Biochemist: The target is a ferredoxin from Pseudomonadota: MSTLTIMPSGKTVEVEAGTNLLQAILDAGEKLISKCGGDAKCGACHLFLTGGRKGVSKMTPAENAKLDTLIGIGSKSRLACQMTLLGTEPVTVELLGALSG

The starting design is a 92-residue minibinder: GPGGEEEEERAREILAMFEKSVRNARRAVEDYVRARRAGEGPDREELLEHLERSMKAMREDIAEARKNPRLLRELLRMFRDFLRFIRRNLAQ

A model of the two together, with the target as the first chain:
């Protein structure tokens, strides 16, 4: 089981290890847009990984390349559709909201 | 040692992502200015929303860099230059 905390709402859920983070967020009832069906093509599922870097899968080359094209990226940026919860430590993410356009 | 290598790797990641964020945000401003000069009526509020997100990410990176004086100095210099760029291009 992985403890996932979703900010800014503060919602905390227990999620089975191996679960896709985008799916876990949606199952928790939070809003996170994915235009491309989770293939890292559109960047709409961009969020900040604020805690528990070792509790999620490492960034893929496709994820990194897509992040390079986005506005508002930083060292905590990930694409939720490319993240798998590992169950190794608690994870905290911050939802950024949809950008206009 | 292994601990030192991990810290150096993280510092490089932070610097690389910060540089990308600045580059992408500057490009967005330049595109907006170009479109405005061309009379295209670009959406200023959309740009400001994007810049606010960019600055949030930059501030988070700066906060993480506070325990690494060399990295912190580099990030603060880039951030100050970025803010100066914003003032010159969007103060109108």
């Amino acid at each position: 089981m992985s403890t996932l905390t979703i900010m800014p709402s503060g919602k905390t859920v227990e999620v089975e290890a191996g679960t896709n983070l985008l799916q876990a967020i949606l199952d928790a009832g939070e809003k996170l847009i994915s235009k491309c069906g989770g293939d890292a093509k559109c960047g709409a599922c961009h969020l900040f990984l604020t805690g528990g870097r070792k509790g999620v899968s490492k960034m893929t080359p496709a994820e990194n390349a897509k992040l390079d094209t986005l506005i508002g990226i930083g060292s905590k940026s990930r694409l939720a559709c490319q993240m798998t919860l590992l169950g190794t430590e608690p994870v905290t993410v911050e939802l950024l909201g949809a950008l206009s356009g | 040692g292994p601990g030192g290598e991990e810290e150096e790797e993280r510092a490089r990641e932070i610097l690389a992502m910060f540089e990308k964020s600045v580059r992408n945000a500057r490009r967005a401003v330049e595109d907006y200015v170009r479109a405005r000069r061309a009379g295209e009526g670009p959406d200023r509020e959309e740009l400001l929303e994007h810049l606010e997100r960019s600055m949030k990410a930059m501030r988070e990176d700066i906060a993480e860099a506070r325990k690494n004086p060399r990295l912190l100095r580099e990030l603060l210099r880039m951030f100050r230059d970025f803010l100066r760029f914003i003032r010159r291009n969007l103060a109108q």

Where do they meet?

Structural biologist: Binder helices 1 and 2 lie against the target's L70 to K76 and L96 to G101 loops. Nearby, target strands supply F48 and E94, and target helices supply R53, K54, N64 and D68. All structures and binding effects here are computed, not measured.

Biochemist: Each round is compared with the parent, the best design so far. What does D61E do, in helix 2?

Structural biologist: It is predicted to destabilize the complex severely. Aspartate sits against target G74 and S75, hydrogen bonding to the serine, backbone included. Glutamate yields no reliable pose. It keeps the charge, so its extra length is the likely problem.

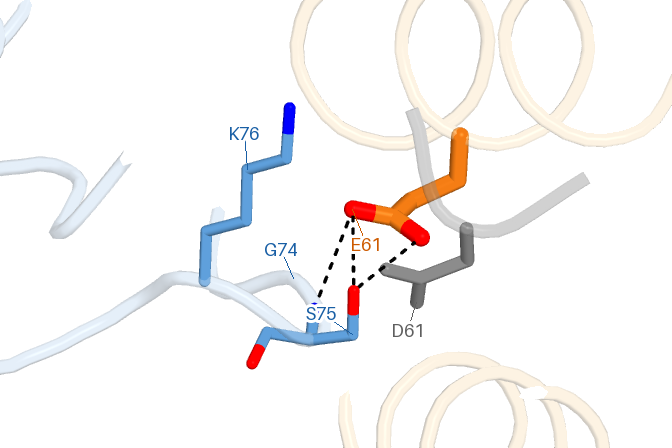
D61E beside target G74, S75 and K76, with the old side chain gray, the new one orange and target residues blue. Only one of the repeated predictions is pictured each time, with dashes for its possible hydrogen bonds; the text goes by what most predictions agree on, which may be fewer bonds.

Biochemist: And M17F, in helix 1?

Structural biologist: The modelled interface improves, and this becomes the parent. Both side chains rest on target I73, G74 and S75, but a broad, rigid ring may cover that loop better than flexible methionine.

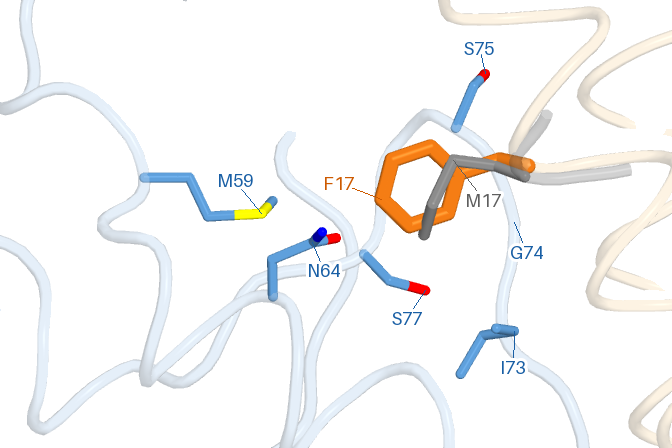
M17F with target M59, I73, G74 and S75.

Biochemist: What about E49R, in helix 2?

Structural biologist: The predicted effect is negative, so it is dropped. Glutamate touches target L99 and hydrogen bonds to S100. Arginine finds no lasting partner, although binder E64 gains a salt bridge to target R53. It may simply suit this loop poorly.

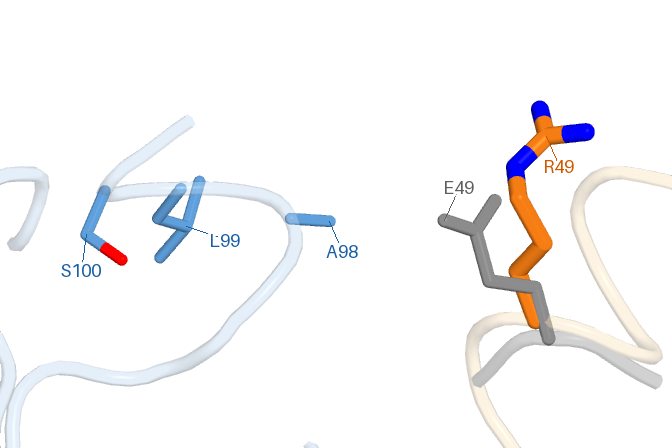
E49R with target A98, L99 and S100.

Biochemist: Further along that helix, A57I?

Structural biologist: The modelled interface deteriorates sharply. Alanine packs against target F48, while the isoleucine variant has no dependable pose. A branched side chain probably lacks room here.

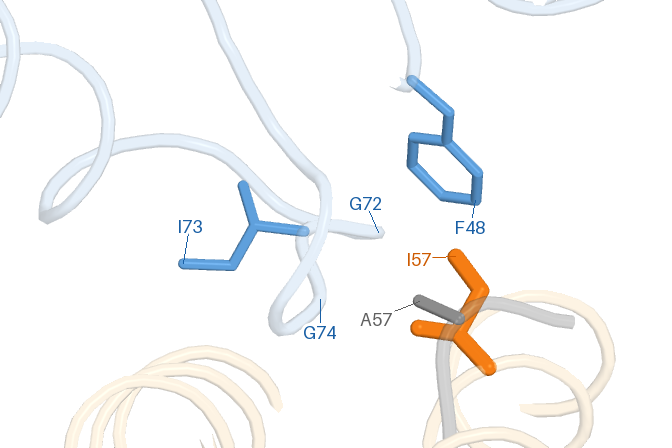
A57I with target F48, G72, I73 and G74.

Biochemist: How does A57R compare with the parent?

Structural biologist: Its predicted effect is strongly negative, and its placement is also uncertain. Arginine presumably forces both bulk and charge into alanine's small space beside target F48.

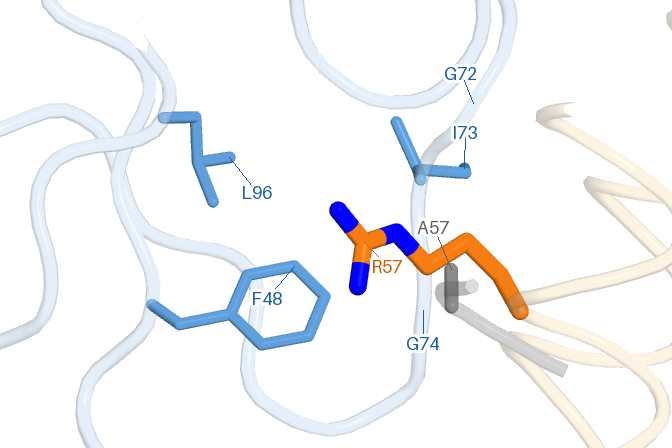
A57R with target F48, G74 and L96.

Biochemist: And A57H?

Structural biologist: It is predicted to destabilize the complex greatly. Histidine still touches target F48, but contacts shift elsewhere. Binder E13, N24 and A28 gain contacts with target R53, L70 and I71 respectively, while binder E49 loses S100 and H50 loses L99. Extra bulk may displace helix 2, so alanine stays.

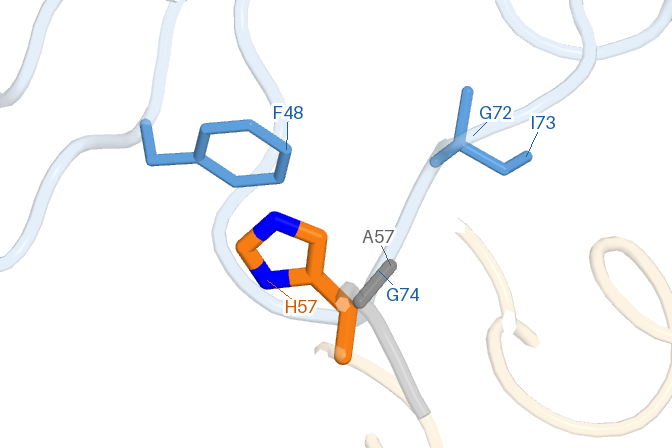
A57H with target F48, G72, I73 and G74.

Biochemist: What happens with E60S, also in helix 2?

Structural biologist: The predicted effect is positive, and the change is kept. Glutamate lies against target F48 but close to the similarly charged E94. Serine instead hydrogen bonds to target K76. Relief of repulsion and the new bond could both contribute.

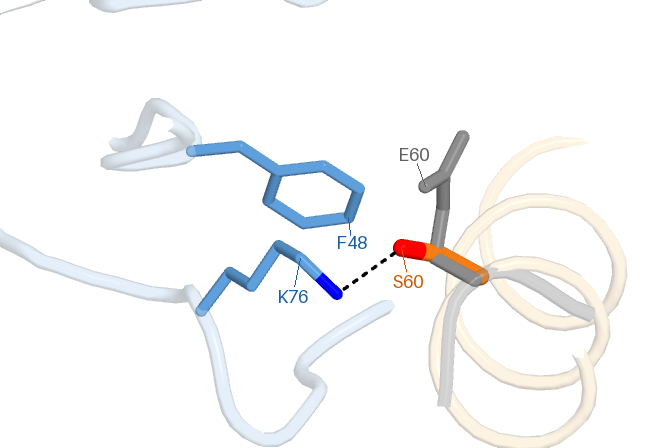
E60S with target F48 and K76.

Biochemist: Back in helix 1, S21G?

Structural biologist: It is predicted to stabilize the complex and joins M17F/E60S in the parent. Serine packs against target I73 and hydrogen bonds to its backbone. Glycine only grazes it, and binder K20 loses its I73 contact too. These losses don't explain the gain, especially as glycine usually weakens helices. Perhaps the loop settles better with more room.

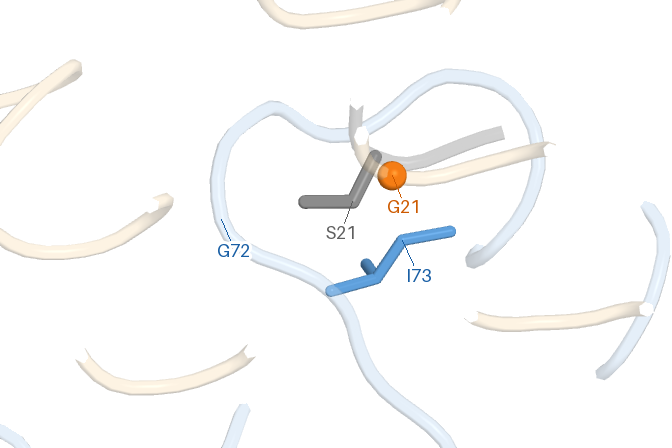
S21G with target G72 and I73.

Biochemist: What does F17T do?

Structural biologist: The modelled interface deteriorates greatly, so phenylalanine remains. In this parent, the ring covers target M59, G74 and S75. Threonine loses M59, and binder R23 loses its salt bridge to target D68. The position seems to need a large hydrophobic side chain.

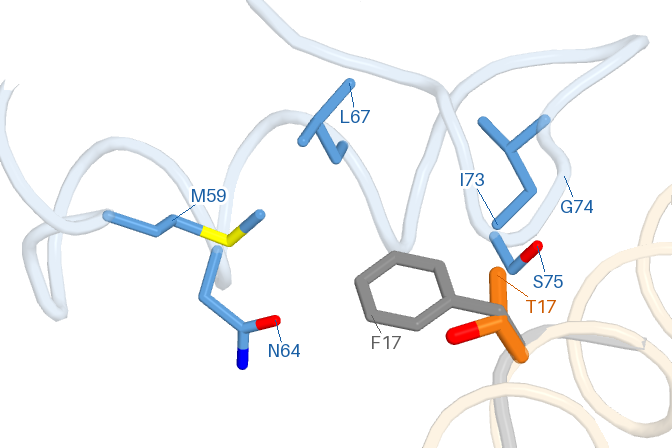
F17T with target M59, G74 and S75.

Biochemist: And H50K, in helix 2?

Structural biologist: The predicted effect is neutral, and the parent stands. Histidine lies against target I71 and L99, whereas lysine keeps only I71. Binder E49 also loses its hydrogen bonds to target S100, so those contacts appear dispensable here.

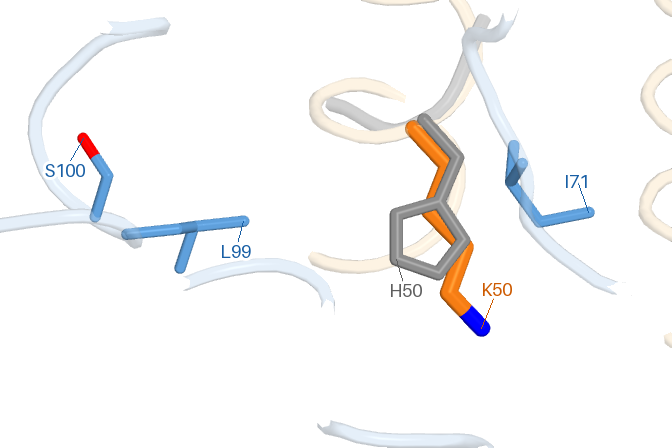
H50K with target I71, L99 and S100.

Biochemist: How about K20R, in helix 1?

Structural biologist: The modelled interface is about as good as before, so lysine stays. Either residue forms a salt bridge with target D68 and hydrogen bonds to N64. Arginine also reaches the N64 backbone, but a long, positive side chain seems sufficient.

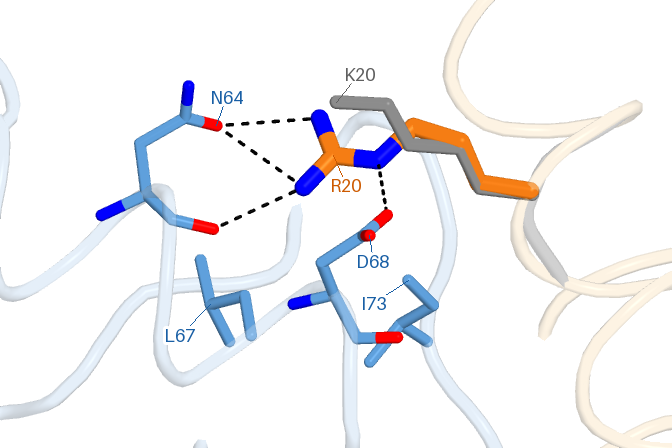
K20R with target N64 and D68.

Biochemist: What about I86V, in helix 3?

Structural biologist: Predicted stability is essentially unchanged, and the change is left out. Neither residue makes lasting contact with the target, which probably explains the indifference.

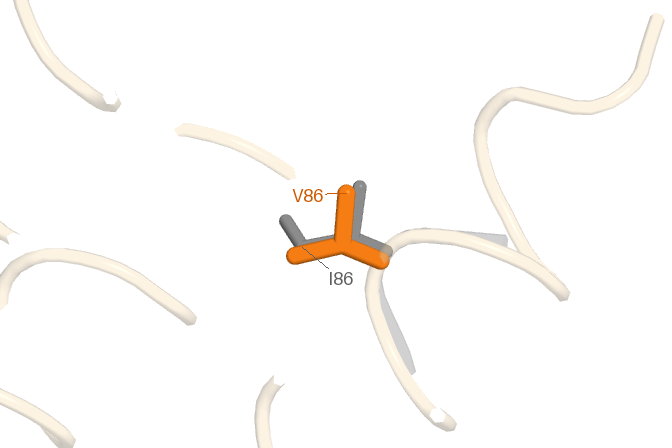
I86V, with no target residue near enough to be drawn.

Biochemist: And E6R, early in helix 1?

Structural biologist: It has no appreciable predicted effect and is not adopted. A salt bridge to target K54 gives way to neighbouring positive charges. That sounds costly, but water may screen this peripheral pair.

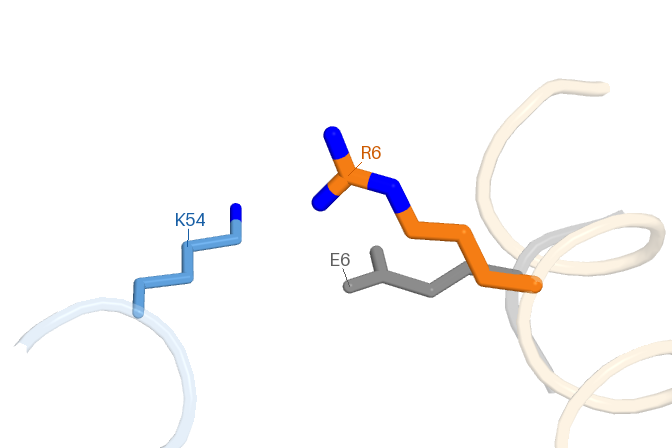
E6R with target K54.

Biochemist: Near the other end of that helix, A28I?

Structural biologist: The modelled interface holds level, so alanine is retained. Both residues touch target I71. Binder K20, E46 and E49 gain contacts with target I73, G101 and L99 respectively, while binder R53 and S54 lose target G72. The gains and losses may cancel.

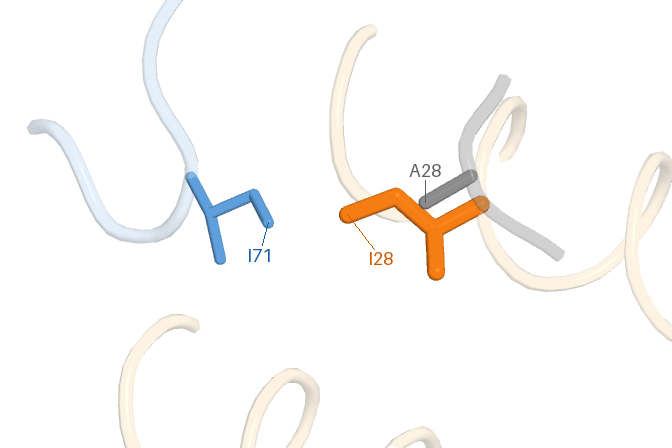
A28I with target I71.

Biochemist: What does E49K do, in helix 2?

Structural biologist: Its predicted effect is neutral, leaving the parent in place. Glutamate's hydrogen bonds to target S100 disappear, and lysine merely brushes L99. Neither losing those bonds nor reversing the charge, then, is enough to explain arginine's earlier penalty, though that round had a different parent.

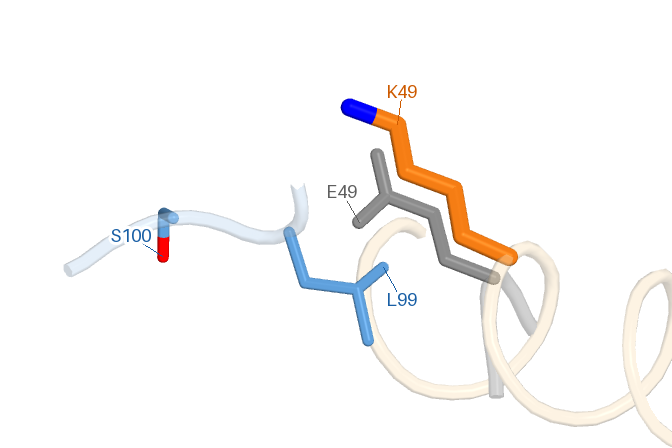
E49K with target L99 and S100.

Biochemist: And D61L, in the same helix?

Structural biologist: It is predicted to destabilize the complex drastically and is rejected. No trustworthy pose emerges. Leucine cannot reproduce aspartate's hydrogen bonds to target S75. Together with glutamate's result, this suggests that both length and polarity matter.

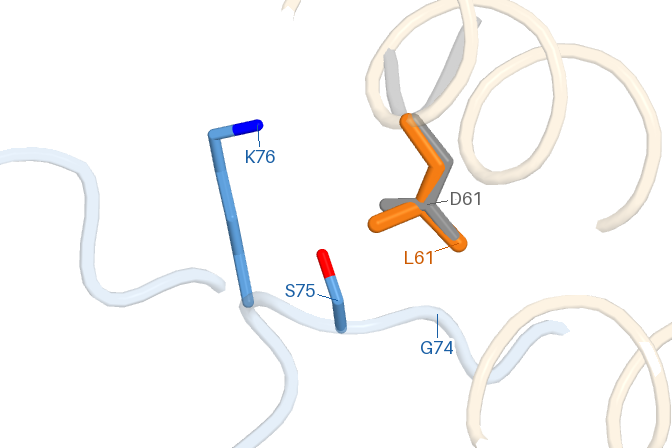
D61L laid onto the parent's pose, with target G74, S75 and K76.

Biochemist: Which design comes out best overall?

Structural biologist: M17F/S21G/E60S, whose modelled interface is confident and greatly improved over the start: GPGGEEEEERAREILAFFEKGVRNARRAVEDYVRARRAGEGPDREELLEHLERSMKAMRSDIAEARKNPRLLRELLRMFRDFLRFIRRNLAQ

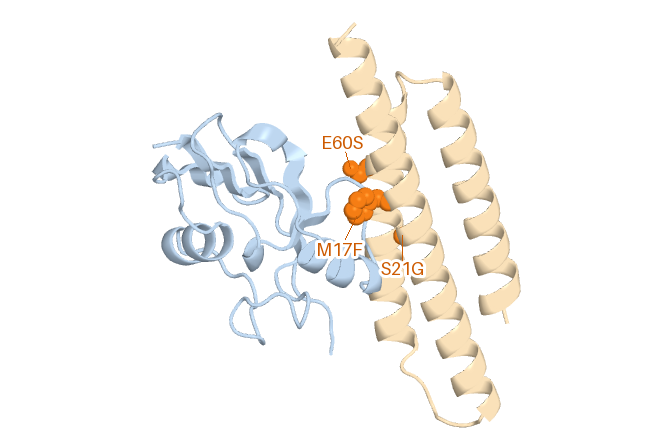
The whole final complex, with the target pale blue, the binder pale orange and side chains that differ from the start as orange spheres.

Biochemist: So what does this target want from a binder?

Structural biologist: The predictions favor a close fit around its I73 to K76 stretch. On the binder, that means a large hydrophobic residue at 17, with phenylalanine the best tried, aspartate at 61 to hydrogen bond with target S75, and alanine at 57 against target F48. They also favor glycine over serine at 21, and serine at 60 to reach target K76.

Around this core, either lysine or arginine at 20 pairs with target D68. Binder R10, R23, N24, R53, S54, K56 and E64 add polar contacts, but no round tests them directly. Binder positions 6, 28, 50 and 86 tolerate the changes tried, and 49 accepts lysine.

The predictions argue against bulk at 57, a longer or nonpolar side chain at 61, a small polar one at 17, arginine at 49, and glutamate at 60 beside target E94.